Side-chain replacements in an antibody Fv modelled against an AIG2-like protein

The target was a gamma-glutamylcyclotransferase AIG2-like domain-containing protein from Sphingomonadaceae, possibly represented by just one domain.

Target sequence: MRLFFYGTLRPDADTPMARWIAARSIRAEPGEVPGRLYAVPDTRGWYPALVPGSGQVRGVLCDLRLRPGDLARLDTYEGREYRRLALPVRTSAGRVTAQAYIWRKGLPDGPTIGPDFLEWLHGIRGVAYSPSRTSWRQGLRQAQPERI

Starting antibody Fv: VH: EVQLVESGGGLVQPGGSLRLSCAASGFTVSDYPMNWVRQAPGKGLEWVGEIESFFDDFTTHYAESVKGRFTISRDDSKNSLYLQMNSLKTEDTAVYYCARDNRGLSIKGLALSLFDPWGQGTTVTVSS VL: DIVMTQTPLSLSVTPGQPASISCKSSQSLTLNGVRTFLNWVLQKPGQSPQRLIYEASNRASGVPDRFSGSGSGTDFTLKISRVEAEDVGVYYCMQGRDGYTFGQGTKLEIK

Folding the sequences together gives this model.
């Protein structure tokens, strides 16, 4: 299955989630998609939101060998704030259609950033979002009845 | 600094039981797949089993030689991994290592190994 | 299960000379010509195992550049361009494609 990652699940990030993706990756290469990135703050760190629009967003195009239930797990984790959609990915070898997790609707709660989330995060010396067991099982920023 | 320290090895009779501990520091054990590897005296390395990270619901896998007799578990409050060994046989005599699975892709020169770190090992002797 | 076969099982080398260790797998460890699930591990005398080479050809952090790995599919090689006294120990190849399996080990000694 082909997925494009631009944030905390990028296999080239130095995070436990990146290692989880890398263990399932049989091929990975740099790529770009159209859109604009926002950085969403959380008490557990920053995560990006890809919004449709003009501009380019950098990430990694992965060919994945998923285990049974992995895709449903990822869809649950990305949860309420994202939808998995197909879009064209530009690579050095040409264009390839892949799926990515796109911000559902409206503007993300955070600043716009440049085209590369990991580069931006490094520049501000920030911490990438790391899920709790609850957010991994129930979704990134699970149902927000507790939020102000 | 990331570190693993095994303990709980000793002398036990055939058919007996023993529990090994692996204490981790510098990282959160539940975030990584963790492994047990053993080495019989004068022999090579043999994989014993793994417990996956919380991302994969802590699913366990075992080598055929220990399946049904050995159980891997963890205690998050102590950041520790355990190996419960039951129905021990003389062929289970070995130094037992715990190891973290730290595998990743090298896209931007990120260098990750399969098992890093390894603990110092703890010796189990199964003898009459 | 994937069987890993190392040759030679023992190697005695004059300091400053090259060394070469072969590892063969019963099944291909290379997927789609991109991912290679072959690692090399070194166990020095009286020490725990330590990482050496990952994905057939990449040196782990802190490994001297006299170590190099090569190969794909079922045939892999570890080379030491100029053996030094600190290189003594047992070298293992390990597959990570389907479970984990080690080769028998190759003991490197100085002549």
């Amino acid at each position: 299955m082909r997925l494009f990652f631009y944030g905390t699940l990028r296999p080239d990030a130095d995070t436990p989630m990146a290692r989880w993706i890398a263990a399932r990756s049989i091929r990975a290469e740099p790529g770009e998609v159209p859109g604009r990135l926002y950085a969403v703050p959380d008490t557990r760190g920053w995560y990006p939101a890809l919004v449709p629009g003009s501009g380019q967003v950098r990430g990694v195009l992965c060919d994945l060998r998923l285990r049974p239930g992995d895709l449903a797990r990822l869809d649950t984790y990305e949860g309420r704030e994202y939808r998995r959609l197909a879009l064209p990915v530009r690579t050095s070898a040409g264009r390839v259609t892949a799926q990515a997790y796109i911000w559902r609707k409206g503007l993300p709660d955070g600043p716009t950033i440049g085209p590369d989330f990991l580069e931006w995060l490094h520049g501000i010396r920030g911490v990438a979002y790391s899920p709790s067991r609850t957010s991994w099982r129930q979704g990134l920023r699970q149902a927000q009845p507790e939020r102000i | 600094e990331v570190q693993l320290v095994e303990s709980g090895g000793g002398l036990v009779q055939p058919g007996g039981s023993l529990r090994l501990s692996c204490a981790a520091s510098g990282f959160t054990v539940s975030d990584y797949p963790m492994n047990w590897v053993r080495q019989a005296p004068g022999k090579g390395l043999e994989w014993v089993g793994e417990i996956e990270s919380f991302f994969d619901d802590f699913t366990t896998h075992y080598a055929e030689s220990v399946k049904g007799r050995f159980t891997i578990s963890r205690d998050d409050s102590k950041n520790s991994l355990y190996l419960q060994m039951n129905s021990l046989k003389t062929e289970d005599t070995a130094v037992y290592y715990c190891a973290r699975d730290n595998r990743g892709l090298s896209i931007k020169g990120l260098a990750l190994s399969l098992f890093d770190p390894w603990g110092q090992g703890t010796t189990v002797t199964v003898s009459s | 299960d994937i069987v890993m076969t190392q040759t030679p099982l023992s190697l005695s080398v004059t300091p400053g000379q090259p060394a070469s260790i072969s590892c063969k797998s019963s099944q291909s460890l290379t997927l789609n010509g991109v991912r290679t699930f072959l690692n090399w591990v070194l166990q020095k005398p009286g020490q725990s195992p330590q990482r050496l080479i990952y994905e057939a050809s990449n040196r782990a952090s802190g490994v001297p550049d006299r170590f190099s790995g090569s190969g794909s599919g079922t045939d892999f090689t570890l080379k030491i361009s100029r053996v030094e006294a600190e290189d003594v120990g047992v070298y293992y190849c390990m597959q990570g494609r389907d479970g984990y399996t080690f080769g028998q080990g190759t003991k490197l000694e100085i002549k």

In the starting complex, the site centred on a helical stretch of the target bearing P16, M17, R19, W20 and A22. Heavy CDR-H1 met target P16 and R19. Heavy CDR-H2 set two phenylalanines against a surface that included target W20, P131 and W136, and paired acidic side chains with target R24 and R67. Heavy CDR-H3 reached target P11, D12 and A28, while light CDR-L1 covered the target strand at I26 and R27.

Nothing was measured in a laboratory: every structure was predicted, and every effect was judged by computation. Residues are numbered sequentially along each chain. Each design was made from, and compared with, the best sequence found up to that point, called the parent sequence.

Design 1. Four replacements were made together: heavy F55A, D56Y, N102D and R103E. Heavy F55 had rested against target P16, M17, W20, P131 and W136, and heavy D56 had formed a hydrogen bond to target W20 and salt bridges to R24 and R67. Heavy N102 had hydrogen-bonded to target R19, which heavy R103 only grazed. Predicted affinity decreased, and the Fv could not be placed reliably. Losing both a large nonpolar contact and the salt bridges was a plausible cause, although the four effects could not be separated.

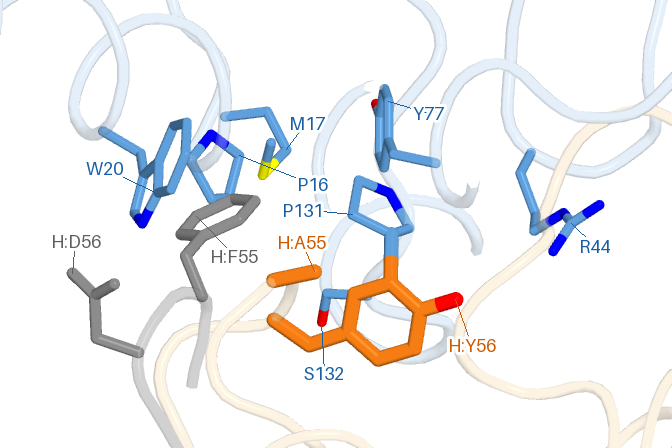
Heavy F55A and D56Y are shown with old side chains in gray, new ones in orange, and target residues, including P16, M17, W20 and P131, in blue. The close-ups each come from a single predicted structure, whose polar contacts are dashed; the discussion ignores those that don't recur across predictions.

Design 2. Heavy D31V replaced a CDR-H1 aspartate that lay against target P16. The design was predicted to bind more weakly, and its pose was too uncertain to assign contacts. Valine might seem a natural neighbour for proline, but the surrounding target surface was rich in arginine and may have favored a negative charge.

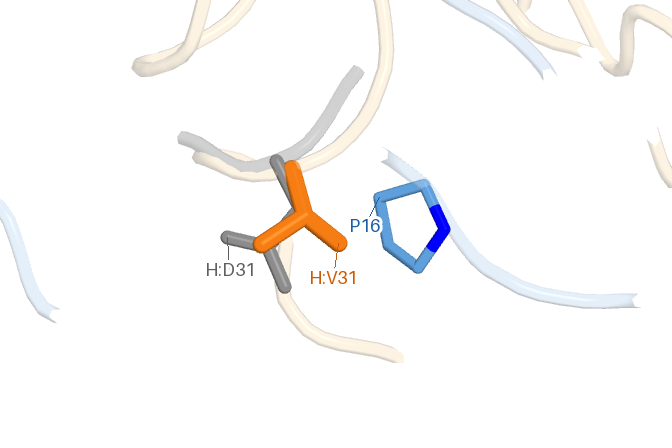
Heavy D31V is overlaid on the parent pose beside target P16.

Design 3. In CDR-H3, heavy L105T changed a leucine that touched target P11 and A22. The modelled interface deteriorated, leaving no dependable arrangement of the partners. Threonine is shorter and more polar than leucine, and probably could not cover these small nonpolar residues as well.

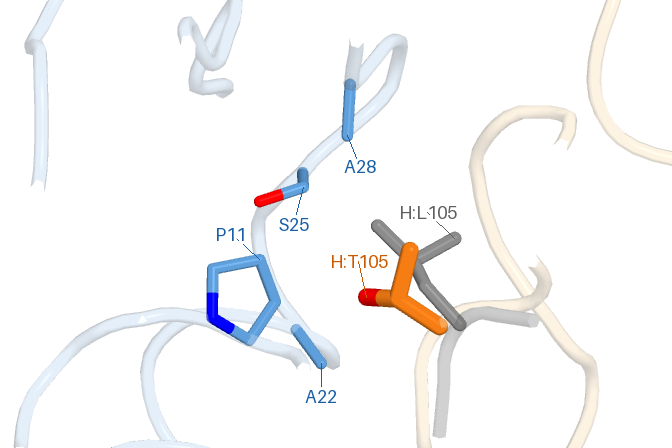
Heavy L105T is shown with target P11, A22, S25 and A28.

Design 4. Light R35L replaced a CDR-L1 arginine that lay along target I26 and hydrogen-bonded to the backbone of target A22 and S25. A decrease in predicted affinity followed, and the new contacts could not be established. Leucine offers nonpolar surface but cannot donate side-chain hydrogen bonds to carbonyl oxygens, so the loss of those bonds was the likely cost.

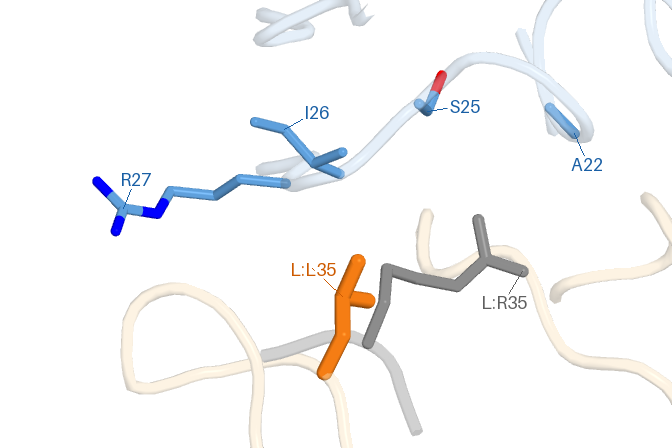
Light R35L appears beside target A22, S25, I26 and R27.

Design 5. Heavy Y32F, G104L and I107L were combined with light L31F. Heavy Y32 had leaned on target R19 and hydrogen-bonded to it, heavy G104 had just reached target A22, and heavy I107 had met target D12 and A28. Light L31 had contacted target I26 and R65. The combination was predicted to bind more weakly, with no well-defined pose. The missing tyrosine hydroxyl or crowding by the larger side chains could have been responsible, but no replacement was tested alone.

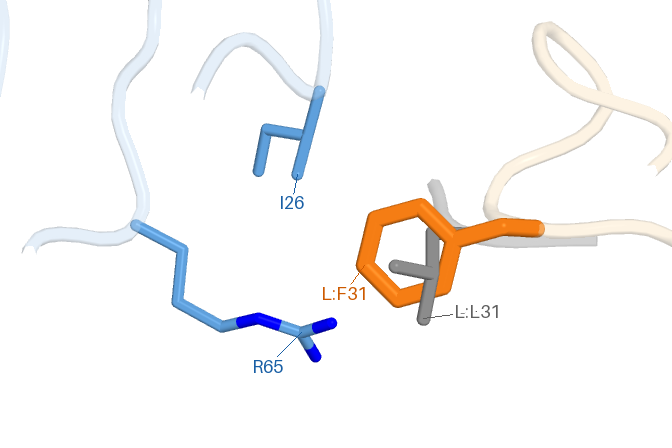
Light L31F is drawn with target I26 and R65.

Design 6. Heavy R103Y put an aromatic ring at a CDR-H3 position whose arginine made only marginal contact with target R19. Predicted affinity decreased, and the docking became uncertain. So slight an original contact did not explain the result; the rigid ring may have fitted poorly in this part of the loop.

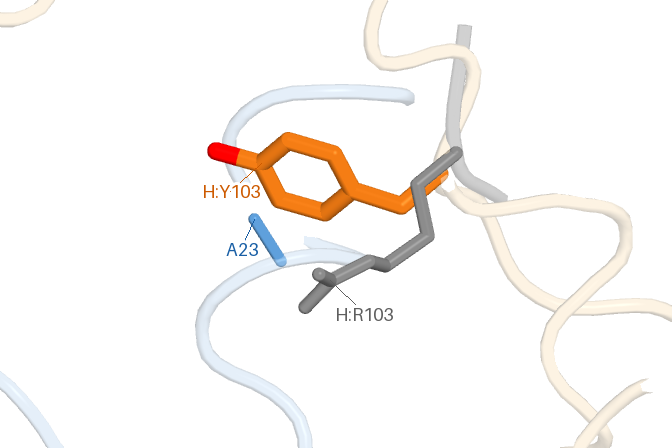
Heavy R103Y is shown near target A23.

Design 7. This design carried heavy Y32F, E52K and L112P with light R35G. Heavy Y32 had bonded to target R19, heavy E52 had formed a salt bridge with target R67, and light R35 had held the target backbone at A22 and S25. Heavy L112 had no persistent target contact. The modelled interface deteriorated, and no trustworthy pose emerged. Removing hydrogen-bonding groups, placing lysine near an arginine and constraining the loop with proline could each have contributed.

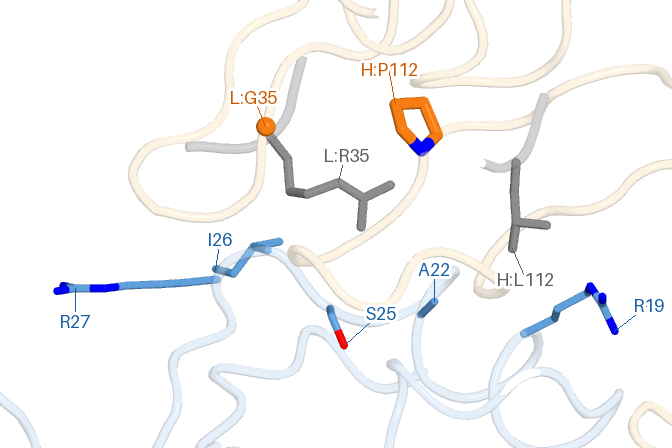
Light R35G and heavy L112P are overlaid on the parent pose with target R19, A22, S25, I26 and R27.

Design 8. Heavy F55K changed only the CDR-H2 phenylalanine seated among target P16, M17, W20, P131 and W136. The lysine variant was predicted to bind more weakly and could not be positioned with confidence. This largely nonpolar patch probably offered little compensation for stripping water from a charged group. The starting Fv remained the parent sequence.

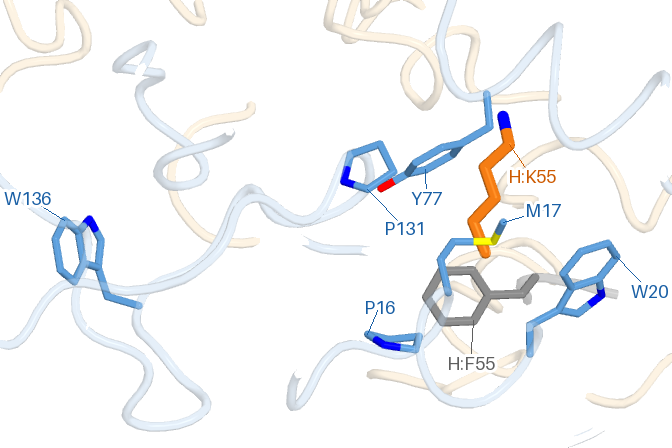
Heavy F55K is shown among target P16, M17, W20, Y77, P131 and W136.

Design 9. Heavy F55P, R103S, I107P and A111L were introduced together. Heavy F55 had occupied the patch around target W20, heavy R103 had brushed target R19, and heavy I107 had touched target D12 and A28, while heavy A111 had no lasting contact. Predicted affinity increased greatly, and the design became the parent sequence. Heavy P55 lay against target P16, W20 and W136, with backbone hydrogen bonds to R73 and W136. Heavy S103 met target A23, heavy P107 had no regular partner, and heavy L111 spread across target A22, S25, R27 and A28. Heavy D56 gained a salt bridge to target R73, and heavy F54 traded target R133 for P16. Hydrogen bonds from heavy N102 to target R19 and from light R35 to target A22 were lost. The new leucine contacts and the stiffening of two loops by proline may have helped, but the gain could be assigned only to the whole set.

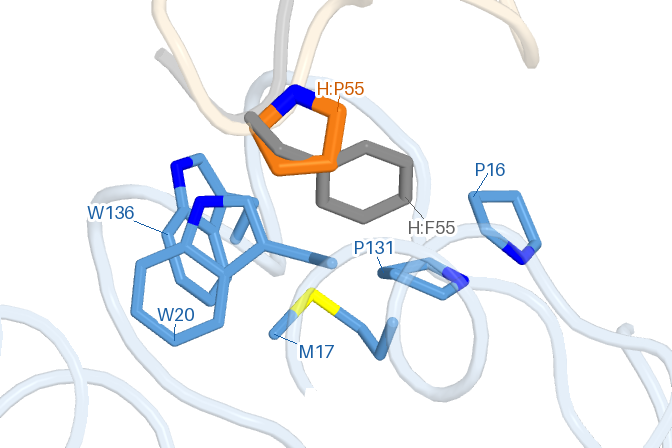
Heavy F55P is shown with target P16, M17, W20, P131 and W136.

Design 10. Heavy L111I exchanged the leucine lying across target A22, S25, R27 and A28 for its isomer. The modelled interface deteriorated sharply, and the pose was no longer reliable. Because the two residues are alike in size and hydrophobicity, shape was the likely explanation: isoleucine branches nearer the backbone, which could disturb either the fit or the loop conformation.

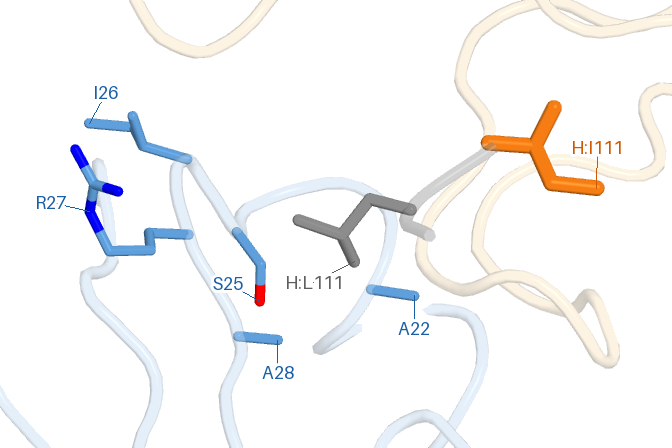
Heavy L111I is overlaid on the parent pose beside target A22, S25, I26, R27 and A28.

Design 11. Heavy F58Y added a hydroxyl to a CDR-H2 ring that rested against target R133. This design was predicted to bind far more weakly, and its contacts were unresolved. Tyrosine ordinarily sits well beside arginine, so the known contact did not account for the loss.

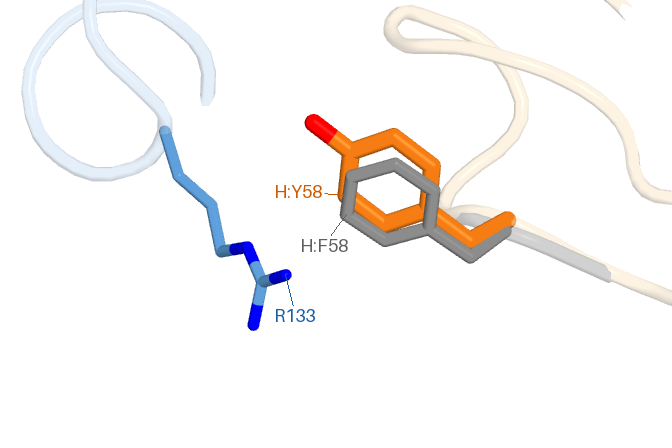
Heavy F58Y is overlaid on the parent pose next to target R133.

Design 12. Heavy D57E lengthened an acidic CDR-H2 side chain that formed salt bridges with target R73 and R137. Predicted affinity was essentially unchanged, and the parent sequence was kept. Heavy E57 retained only the bridge to target R137. Heavy P55 lost its hydrogen bond to target W136, and heavy F58 left target R133. Meanwhile, heavy S30 gained a hydrogen bond to target R133, and heavy D31 paired with target R19 and R133. The gains and losses appeared to cancel.

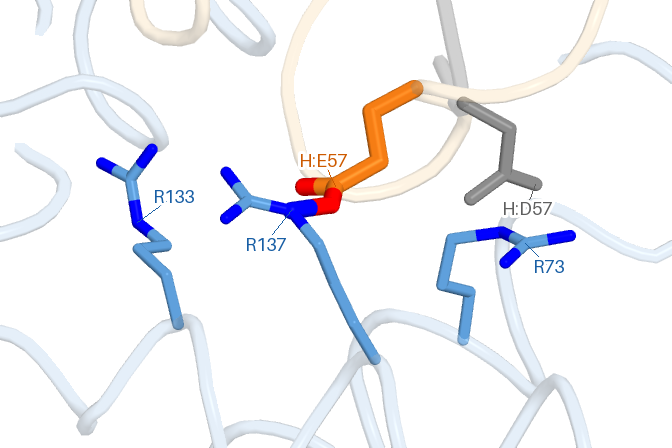
Heavy D57E is drawn with target R73, R133 and R137.

Design 13. Heavy D101L replaced an aspartate near the start of CDR-H3 that had no consistent contact with the target. The modelled interface improved, and the replacement entered the parent sequence. The leucine had no consistent contact either, but heavy F54 now reached target Y77, and light R35 recovered its bond to the backbone of target A22. Heavy P55 parted from target W136, and heavy D57 lost its bridge to target R137. The benefit was presumably indirect, perhaps arising from a change in how the loop was seated.

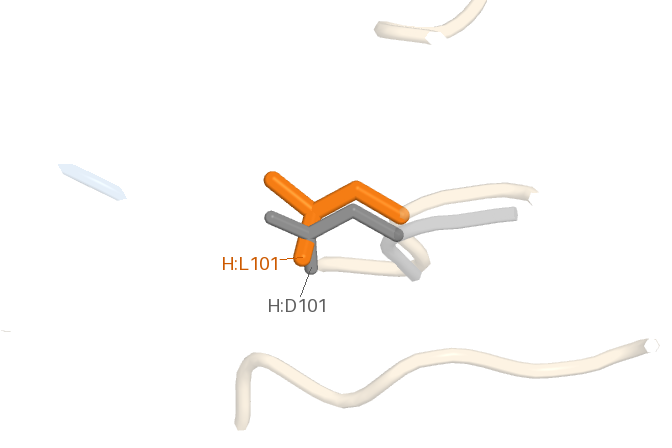
Heavy D101L is shown with no target residue near enough to be drawn.

Design 14. Heavy L112Y enlarged a CDR-H3 residue that lacked a stable partner on the target. The design was predicted to bind more tightly and was carried forward as the parent sequence. Heavy Y112 lay against target I148, the last residue of the target sequence. Its longer, broader side chain probably supplied nonpolar contact that leucine could not maintain.

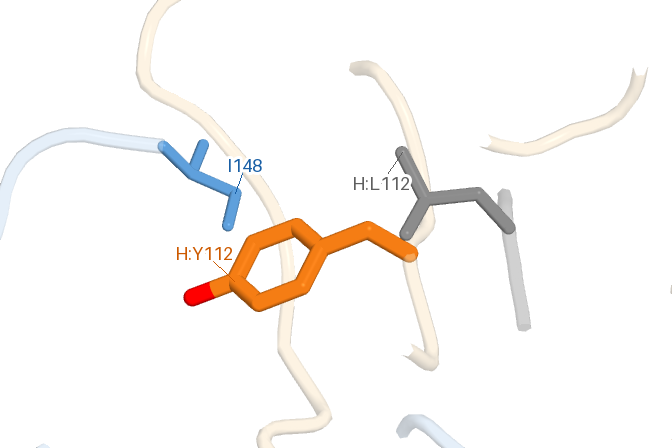
Heavy L112Y appears with target I148.

Design 15. Light F37S removed a CDR-L1 ring that only skimmed target A23. Predicted affinity stayed about level, and the replacement was not retained. Serine made no sustained target contact, which suggested that the ring's contact had contributed little.

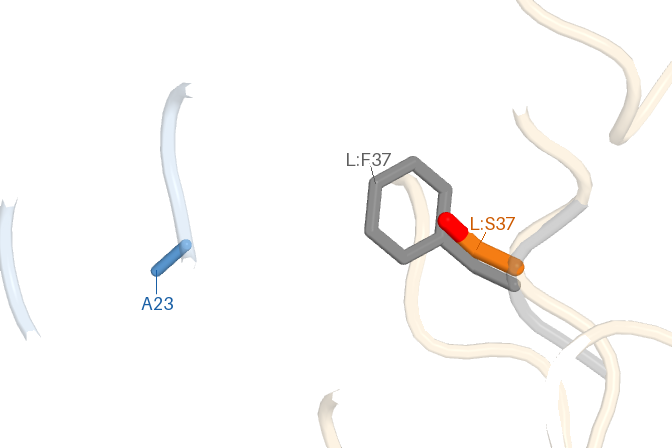
Light F37S is shown with target A23.

Design 16. Light F37Y added a hydroxyl to the same ring beside target A23. The modelled interface neither improved nor deteriorated appreciably, so the parent sequence stood. The tyrosine made glancing contact with target A23 and S25, while heavy D56 lost its salt bridge to target R67. Tolerance of both serine and tyrosine pointed to a peripheral role for light position 37.

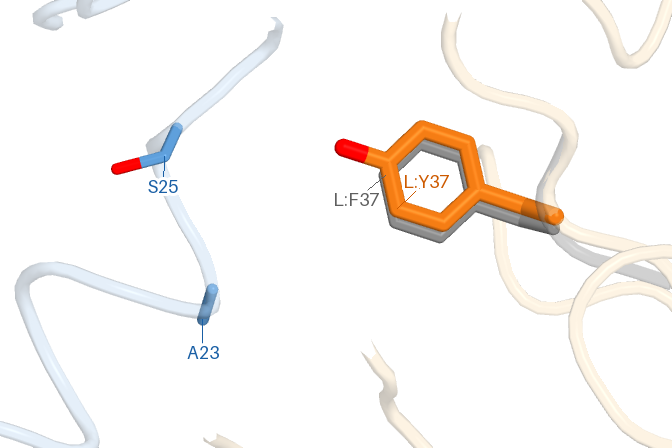
Light F37Y is drawn beside target A23 and S25.

Design 17. Light V34E placed an acid where a CDR-L1 valine had rested on target I26 and R27. There was little change in predicted affinity, and the parent sequence was kept. Glutamate touched both residues only lightly and formed no salt bridge with target R27. Either the valine contact was dispensable or a loose attraction to the arginine offset its loss.

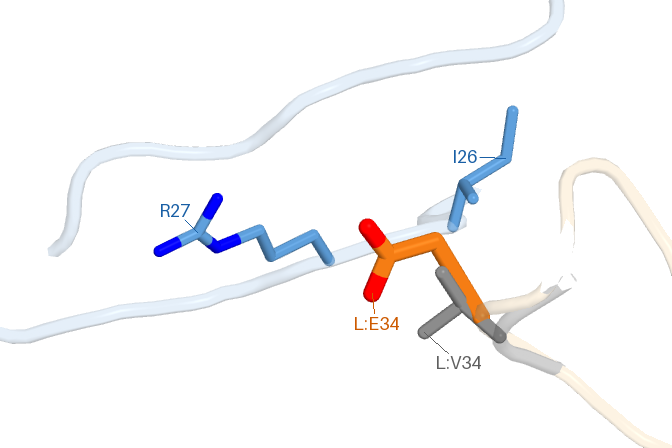
Light V34E is shown with target I26 and R27.

The best design overall was design 14, which carried heavy F55P, D101L, R103S, I107P, A111L and L112Y with an unchanged light chain. It was predicted to bind far more tightly than the starting Fv, and its interface was modelled with confidence.

Final sequence: VH: EVQLVESGGGLVQPGGSLRLSCAASGFTVSDYPMNWVRQAPGKGLEWVGEIESFPDDFTTHYAESVKGRFTISRDDSKNSLYLQMNSLKTEDTAVYYCARLNSGLSPKGLLYSLFDPWGQGTTVTVSS VL: DIVMTQTPLSLSVTPGQPASISCKSSQSLTLNGVRTFLNWVLQKPGQSPQRLIYEASNRASGVPDRFSGSGSGTDFTLKISRVEAEDVGVYYCMQGRDGYTFGQGTKLEIK

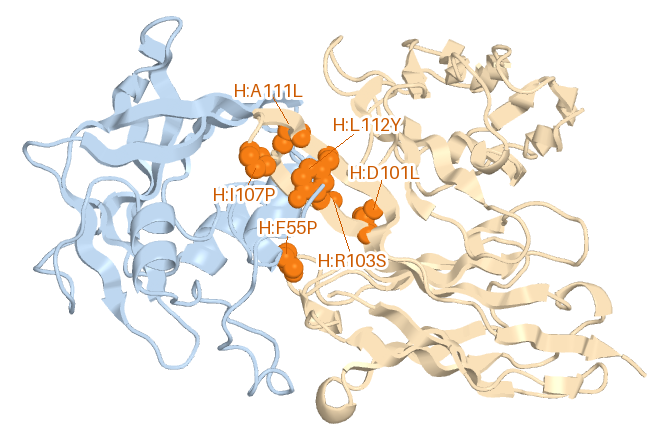
The whole final complex is shown with the target in pale blue, the Fv in pale orange, and side chains that differ from the start as orange spheres.

Against this target, the predictions favored closely fitted nonpolar contacts bordered by polar ones. In CDR-H2, heavy P55 covered target P16, M17 and W20, heavy F54 met target Y77 and P131, and acidic heavy D56 paired with target R24 and R67. In CDR-H1, heavy D31 and Y32 hydrogen-bonded to target R19. In CDR-H3, leucine was favored at heavy 105, against target P11, D12, A28 and V60, and at heavy 111, against target A22, S25, R27 and A28. Tyrosine was preferred at heavy 112, beside target I148, and leucine at heavy 101, despite its lack of direct contact. The prolines at heavy 55 and 107 and the small serine at heavy 103 were supported only as part of a combination.

On the light chain, the predictions favored keeping R35 as a hydrogen-bond donor to the target backbone, whereas light 34 and 37 tolerated the changes tried. They argued against lysine at heavy 55, valine at heavy 31, tyrosine at heavy 103 and a short polar residue at heavy 105. They also favored keeping the exact side chains at heavy 58 and 111, where one added hydroxyl or one shifted methyl group greatly decreased predicted affinity.